# Designing a minibinder against Exosporium protein C

The target is Exosporium protein C, from Bacillota: MALINYNRSILTNLRNGVSIPVTSTPRRIMEFGLFIDNPVNFVELLTTVGWDVTNVELRSNQPNQPTLQIEVRMDGTTVGSTTQESISNNEDEPLEMTTKFQTVLTNVSAGHHVFQVFVSNTQPEQGDITISGPANVSGKLIRNS

The starting design is a minibinder of 63 residues: DGGVVVSMSLPESFFETYSNEELLAHAEDQAERMLEMSKGEDDADEVRESADEFIEKIEEYVQ

A model of the two together, with the target as the first chain:
């Protein structure tokens, strides 16, 4: 196998290297272009998002679960996603988490493609989410030969 | 506020494979696609700046 093309977007490699508020409206935080030479080759995407939860609202008989949604879009279409729930005991201290996932694509048309990472808080009534880092994404075009 | 990091590049093999005219066309294609995806966004100016810088570097290369 051979690496044919590579690109990345690096918001920060450091814990607490940024402070980006996350609302229920998806927010783009990283974007890069990648040229695909042939649909028979595959794309490997690695996404890392470090995030904090604060101001957690506790319900009397259930833990609150502020939830981060992460989407990877290619040319405006979601091609990878995950959700990560958090649990807090209603302390003032932030809960710090790092979410990482891989997306593997096949049969991508030849040409230049735009990859984007979007973040959103799907349970904003349960607490605040901030992107604090590390946060980066990379894409590799790989020939299986 | 700007909170997006945008990256544009061409594969190293392109500089060995394509003519200067073709290199610039590839760079313009990537930049246009990136700008279209940012149309109407709060960070569109940051994408424009990155696109302009990318095109300028390729233009300097192909002179």
């Amino acid at each position: 196998m051979a690496l044919i093309n590579y690109n990345r977007s690096i918001l920060t490699n450091l814990r607490n290297g940024v402070s980006i508020p996350v609302t229920s409206t998806p927010r783009r935080i990283m974007e890069f272009g990648l040229f695909i030479d042939n649909p028979v080759n595959f794309v490997e995407l690695l996404t890392t998002v470090g995030w904090d939860v604060t101001n957690v609202e506790l319900r009397s008989n259930q833990p609150n679960q502020p939830t981060l949604q992460i989407e990877v879009r290619m040319d405006g279409t979601t091609v990878g996603s995950t959700t990560q729930e958090s649990i807090s005991n209603n302390e003032d201290e932030p809960l710090e988490m790092t979410t990482k996932f891989q997306t593997v694509l096949t049969n991508v048309s030849a040409g230049h493609h735009v990859f984007q990472v979007f973040v959103s808080n799907t349970q904003p009534e349960q607490g605040d989410i901030t992107i604090s880092g590390p946060a980066n994404v990379s894409g590799k075009l790989i020939r299986n030969s | 506020d700007g909170g997006v990091v945008v990256s544009m590049s061409l594969p190293e093999s392109f500089f060995e494979t394509y003519s200067n005219e073709e290199l610039l066309a590839h760079a313009e294609d990537q930049a246009e696609r990136m700008l279209e995806m940012s149309k109407g966004e709060d960070d569109a100016d940051e994408v424009r700046e990155s696109a302009d810088e990318f095109i300028e570097k390729i233009e300097e290369y192909v002179q």

The site consists mostly of target strands. The binder's first strand pairs with the backbone of target Ile29, Glu31 and Gly33, and also hydrogen bonds to the target's Asn7 to Ser9 stretch. Its second helix lies across target Phe35, His112 and Val114, while acidic binder loop residues meet target Arg27 and Arg28. All structures and outcomes here are computed predictions, so real binding may differ.

Trial 1. S7G/M34Y is predicted to bind far worse than the start, which remains the running best. Binder Ser7 hydrogen bonds to target Asn7 and Arg8 from the first strand, and binder Met34, in the second helix, rests against target Glu31, Phe32, Gly33 and Val114. The variant cannot be placed reliably. Glycine may loosen the strand, or tyrosine may crowd the interface.

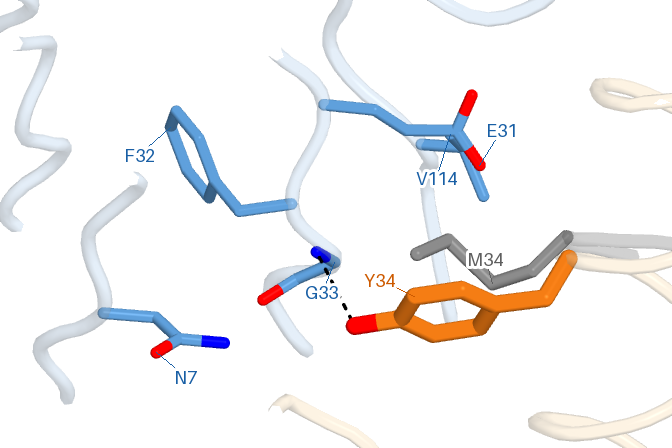
M34Y near target Glu31, Phe32 and Val114, with the old side chain gray, the new one orange and target residues blue. These views use one predicted model apiece and draw its polar contacts as dashes; the text goes by what most predictions agree on, which may be fewer bonds.

Trial 2. S7N is predicted to bind better and becomes the running best. Like serine, the binder's new asparagine hydrogen bonds to target Asn7 and the Arg8 backbone. Strand pairing persists at target Glu31 but is lost at Gly33, and binder Val6 now touches target Glu31. The longer amide may reach its polar partners more comfortably, although the contacts show no obvious net gain.

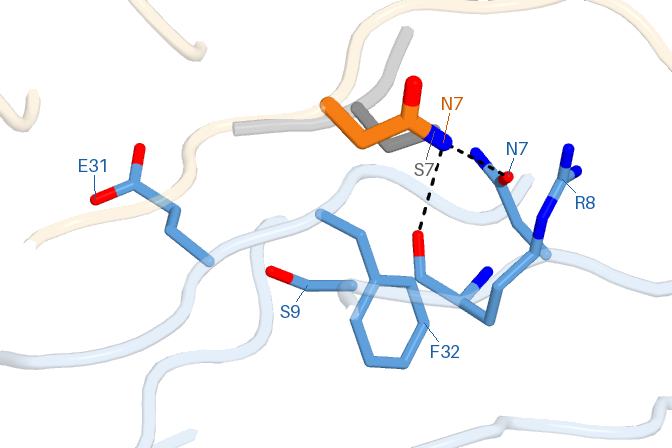
S7N beside target Asn7, Arg8 and Glu31.

Trial 3. With G2Y, predicted binding is far worse than for the running best. Binder Gly2, in the opening loop, only grazes target Arg27, whereas tyrosine bonds to it through the backbone. Pairing with target Gly33 also returns. These added contacts do not explain the result; perhaps the loop needs glycine's flexibility.

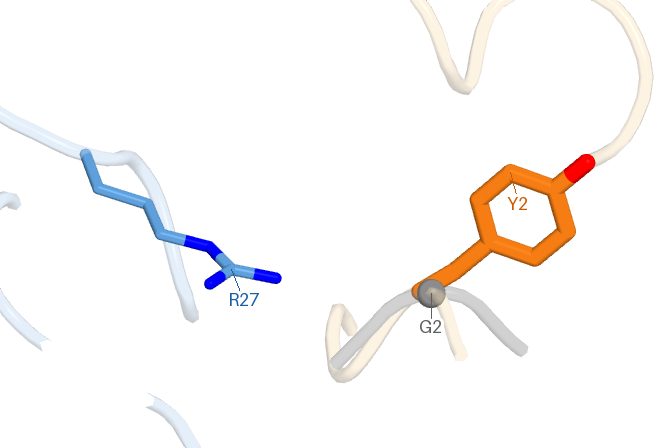
G2Y next to target Arg27.

Trial 4. L10A/F14R is predicted to bind far worse. Binder Leu10 is a loop residue that hardly reaches target His112, while binder Phe14, in the first helix, lies against target Asn5 and Phe35. No dependable pose emerges for the variant. Arginine may be a poor neighbour for that aromatic ring, and trimming leucine could weaken the binder's own packing.

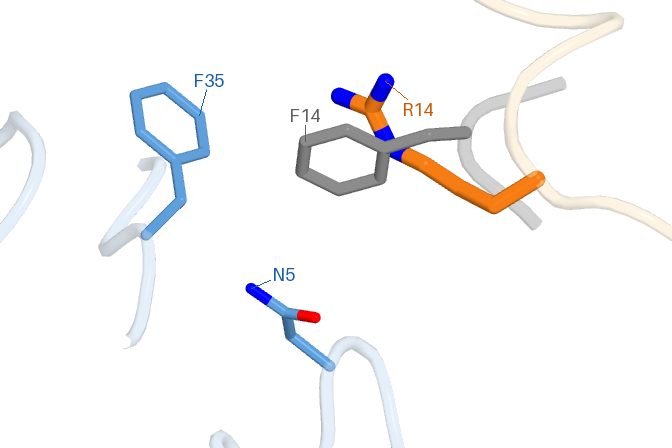
F14R laid onto the earlier design's pose, with target Asn5 and Phe35.

Trial 5. Y18I leaves predicted binding about the same and is not kept. The binder's loop tyrosine brushes target Phe35, and isoleucine makes no lasting contact. A few interactions shift elsewhere, including a new one between binder Pro11 and target Phe35, but position 18 itself appears peripheral.

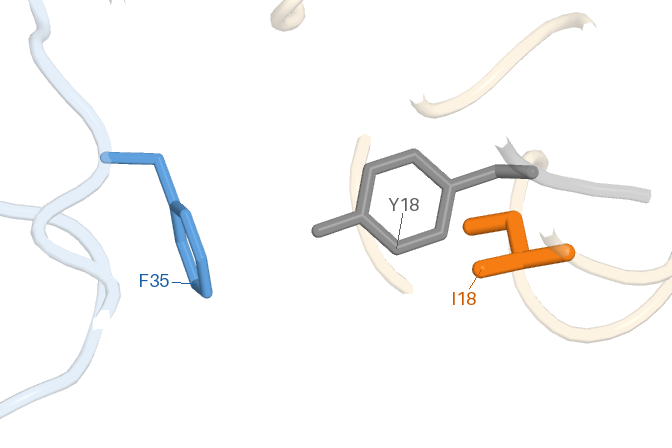
Y18I shown with target Phe35.

Trial 6. F14W makes the predicted binding far worse. In the binder's first helix, tryptophan retains phenylalanine's contact with target Phe35 but loses the one with target Asn5. Being aromatic is evidently not enough here, and the larger ring system may fit poorly between the helix and the target.

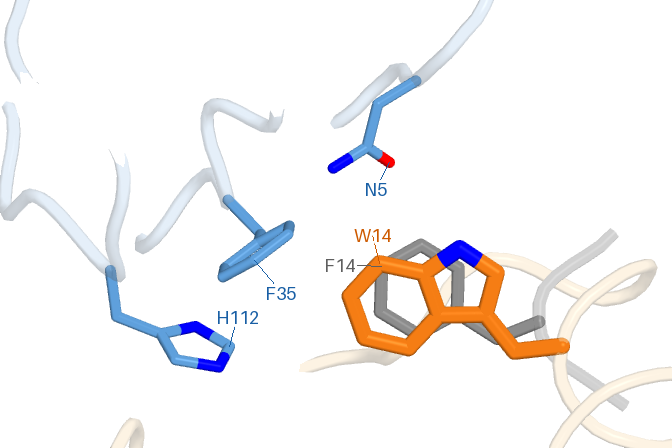
F14W among target Asn5, Phe35 and His112.

Trial 7. The pair V4I/R33H is predicted to bind far worse. Binder loop residue 4 touches target Arg28 and Ile29 either way. On the second helix, binder Arg33 lies against target His112 and hydrogen bonds to its backbone; histidine instead bonds to target Asp75 and touches His113 and Val114. Losing arginine's long reach could be costly, as could extra bulk at position 4.

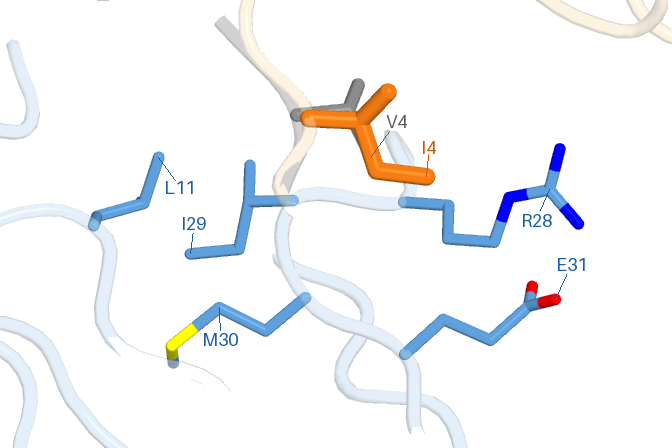
V4I beside target Arg28, Ile29 and Met30.

Trial 8. V5Q is predicted to bind about as well as the running best, which still carries only S7N. Glutamine preserves this binder strand position's backbone bonds to target Ser9, Ile29 and Glu31. It also keeps valine's packing against target Ile10 and Leu11 and extends it to Ser9. This suggests that the backbone matters more here than a hydrophobic side chain.

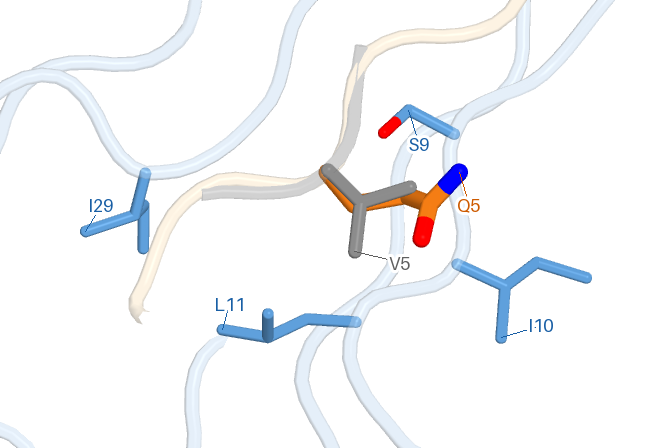
V5Q with target Ser9, Ile10, Leu11 and Ile29.

Trial 9. For S9H/H26F, the prediction is far worse binding. Binder Ser9, in a loop, hydrogen bonds to target Asn7. Binder His26, in the second helix, touches target Phe35 and hydrogen bonds to target His112. The variant's placement is uncertain. Phenylalanine cannot replace histidine's side-chain hydrogen bond, and a ring at position 9 may be too large, so either mutation could be responsible.

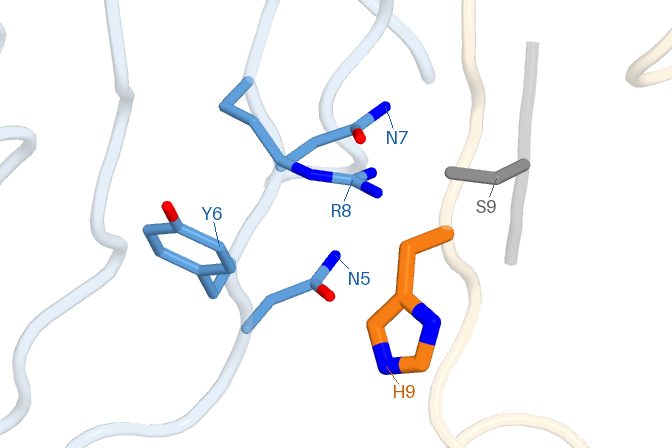
S9H alongside target Asn5, Tyr6, Asn7 and Arg8.

Trial 10. V5A/Q30L is predicted to bind better, and both mutations join S7N in the running best. Binder Ala5 keeps the strand's backbone bonds and its contact with target Leu11, giving up target Ile10. In the second helix, binder Leu30 touches target His112 as glutamine does, but no longer target Gly33. Leucine may suit a partly buried helix position, though the contacts do not explain the gain and neither mutation is tested alone.

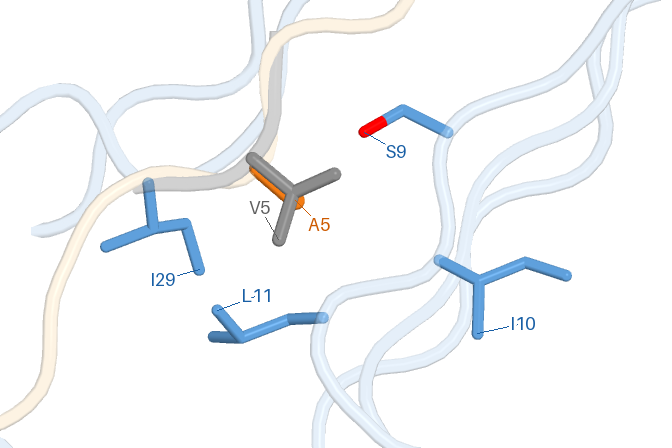
V5A near target Ser9, Ile10, Leu11 and Ile29.

Trial 11. V6I/S38D is predicted to bind far worse than the new running best. Binder Val6 rests against target Glu31 from the strand, while binder Ser38, in the second helix, has no regular target partner. The variant finds no convincing pose. Isoleucine might crowd the strand, or aspartate might bring a negative charge too near target Glu31.

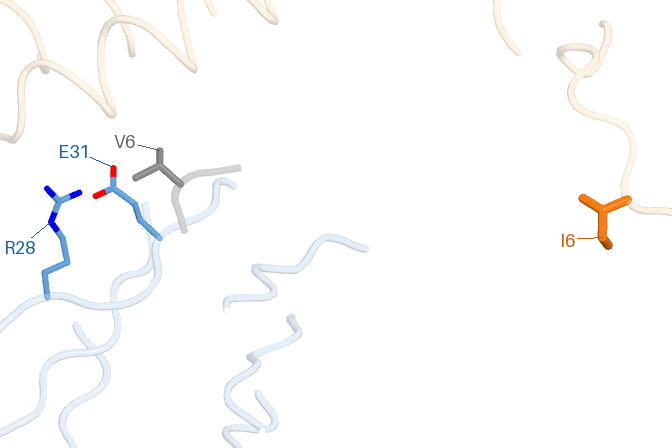
V6I laid onto the earlier design's pose, with target Arg28 and Glu31.

Trial 12. G3V/N7W gives far worse predicted binding. Binder loop residue 3 only skims the target as either glycine or valine. Tryptophan at binder position 7 loses the hydrogen bonds to target Asn7 and Arg8, and its backbone pairs with target Gly33 instead of Glu31. Losing that polar network is a plausible cause, despite a new salt bridge from binder Arg33 to target Asp75, but valine may also restrict the loop.

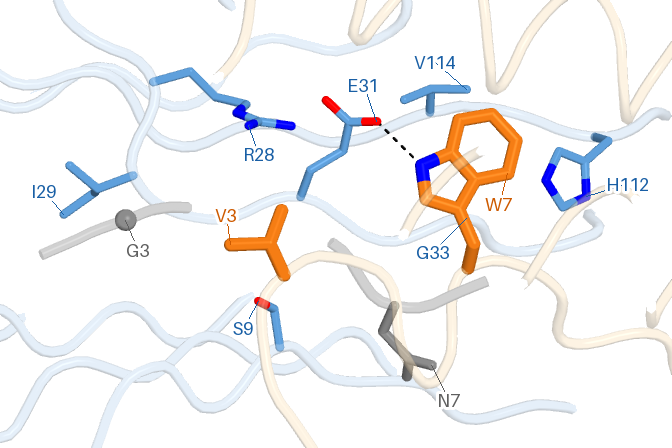
N7W and G3V with target Ser9, Arg28, Glu31 and Gly33.

Trial 13. S9R is predicted to bind far worse. In the running best, binder Ser9 makes a backbone hydrogen bond to target Asn7. With arginine the pose shifts, and the residue bonds to target Asn5 and Tyr6 while lying against Asn7. It also comes close to target Arg8, so repulsion between like charges, along with the displacement, may outweigh the new bonds.

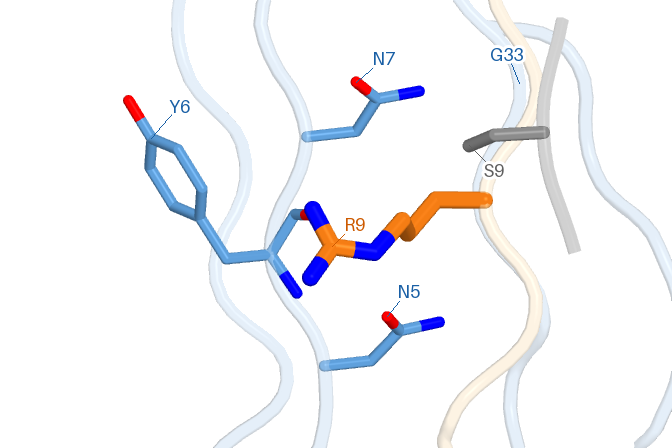
S9R near target Asn5, Tyr6 and Asn7, with the old binder laid onto the new pose.

Trial 14. With A5H/V6K, the design is predicted to bind far worse. Both mutations lie in the binder's pairing strand, where Ala5 touches target Leu11 and Val6 touches target Glu31. Lysine might seem a natural partner for that glutamate, but the variant has no reliable pose to inspect. Losing valine's preference for strands, or adding bulk at either position, may disturb the pairing.

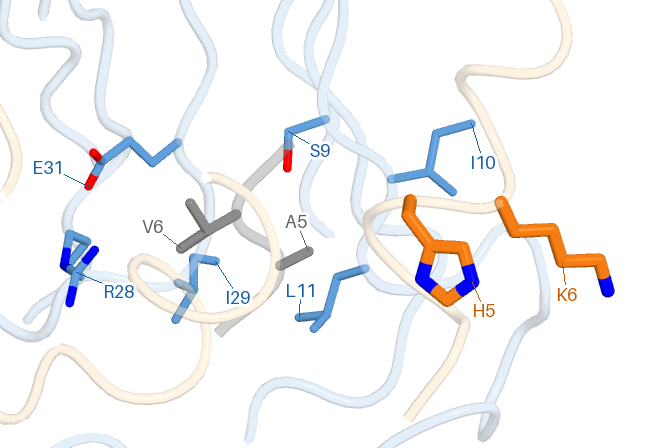
A5H/V6K laid onto the earlier design's pose, with target Leu11, Ile29 and Glu31.

Trial 15. V4A/F14M is predicted to bind better, and both mutations are carried forward. Binder Ala4 still touches target Arg28 and Ile29, while binder Met14 keeps target Phe35 and also reaches His112. Target Arg27 gains a salt bridge from binder Asp1 and a backbone hydrogen bond from binder Gly2. Alanine may let the opening loop settle closer, and flexible methionine may fit the target's rings better; their contributions cannot be separated.

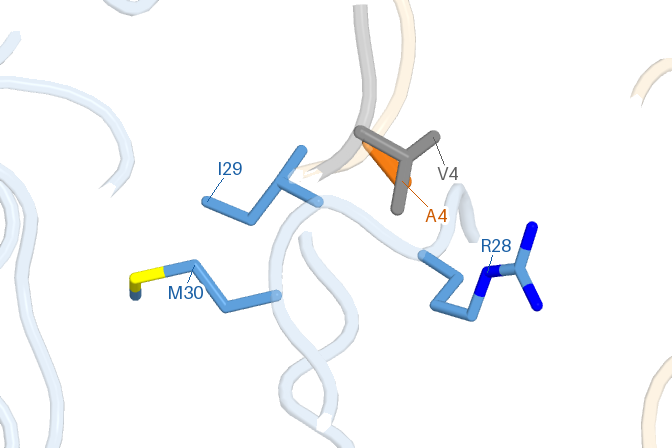
V4A beside target Arg28, Ile29 and Met30.

Trial 16. D43L is predicted to bind worse. Binder Asp43, in the loop after the second helix, forms a salt bridge with target Arg28. Leucine scarcely reaches that arginine, and binder Glu41 loses contact with it too. The simplest reading is that this positive spot favors a negative partner.

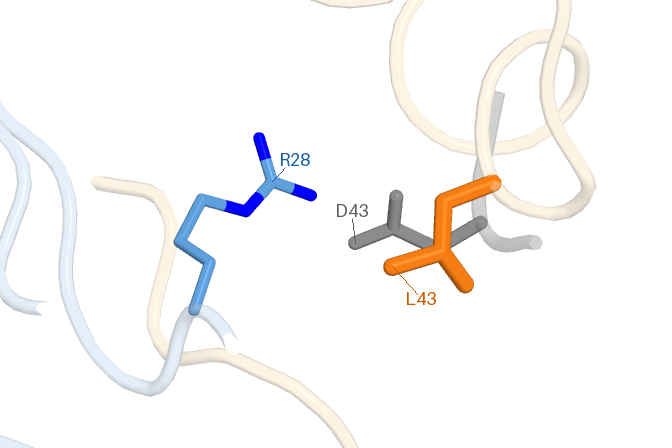
D43L next to target Arg28.

Trial 17. A4I/E41I worsens predicted binding. Binder Ile4 keeps alanine's contacts with target Arg28 and Ile29, but binder Gly2 loses its bond to target Arg27. Binder loop residue 41 largely loses its contact with target Arg28, which gains a hydrogen bond from binder Ser38. Crowding in the opening loop and the removal of an acid near arginine are both plausible costs.

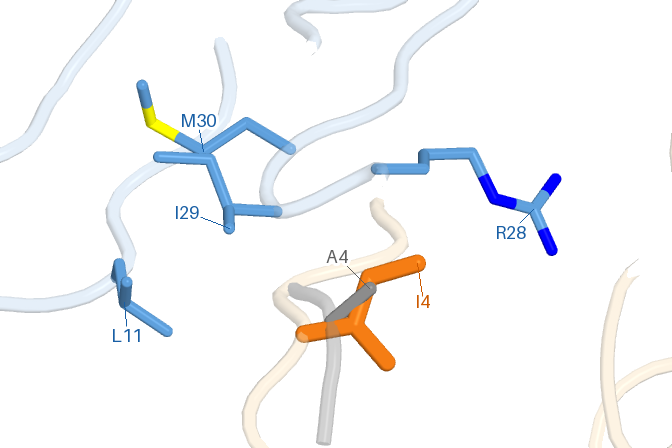
A4I among target Leu11, Arg28, Ile29 and Met30.

Trial 18. V6Y is predicted to bind far worse. Tyrosine on the binder strand still touches target Glu31, but binder Asp1 loses its salt bridge to target Arg27, and binder Ala4 parts from target Arg28. The large ring may push the neighbouring loop out of place.

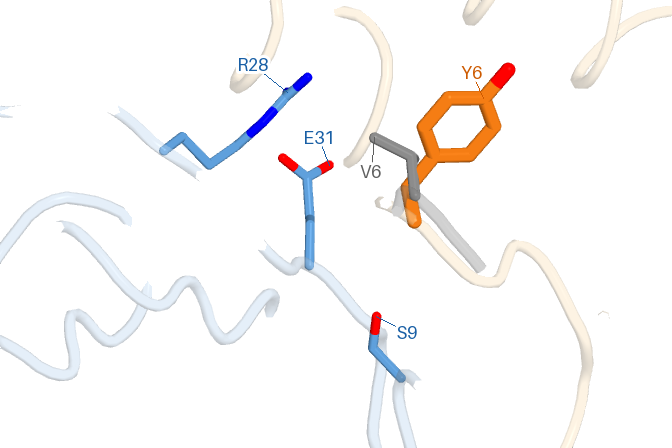
V6Y with target Ser9, Arg28 and Glu31.

The best design overall comes from trial 15 and carries V4A/V5A/S7N/F14M/Q30L: DGGAAVNMSLPESMFETYSNEELLAHAEDLAERMLEMSKGEDDADEVRESADEFIEKIEEYVQ

It is predicted to bind far better than the start, and its interface is modelled with confidence.

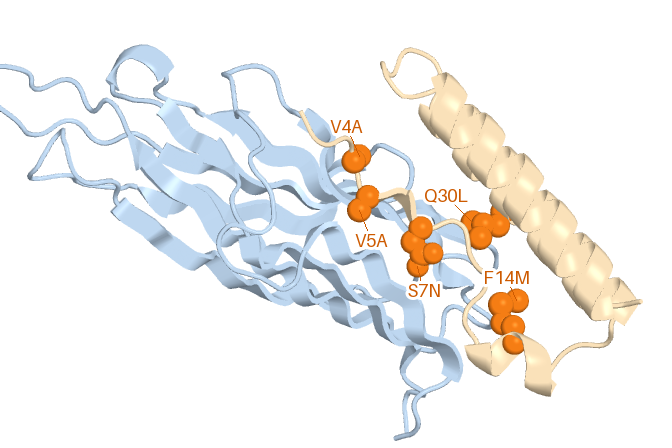
The whole final complex, with the target pale blue, the binder pale orange and side chains that differ from the start as orange spheres.

Against this target, the predictions favor a binder strand at positions 5 to 7 that pairs with the backbone of target Ile29 and Glu31. Asparagine at binder position 7, bonding to target Asn7 and Arg8, is the only mutation that helps when tried alone. Valine is preferred at position 6, while position 5 accepts alanine, valine or glutamine. The flanking binder loops fare best with small residues: Gly2, Ala4 and Ser9.

Around target Phe35, His112 and Val114, the favored design combines medium-sized hydrophobic side chains (binder Met14, Leu30, Met34 and Met37) with hydrogen bonding from binder His26 and Arg33. Most of that evidence comes from paired mutations, and Met37 is untested. Acidic binder residues Asp1, Glu41 and Asp43 complete the interface at target Arg27 and Arg28, with the clearest support for Asp43.

The predictions argue against tyrosine at binder positions 2 and 6, tryptophan at 14, arginine at 9, and a hydrophobic replacement for the acid at 43. Several variants add contacts and still fare worse in prediction, so a side chain's size and charge appear to be better guides than how much of the target it touches.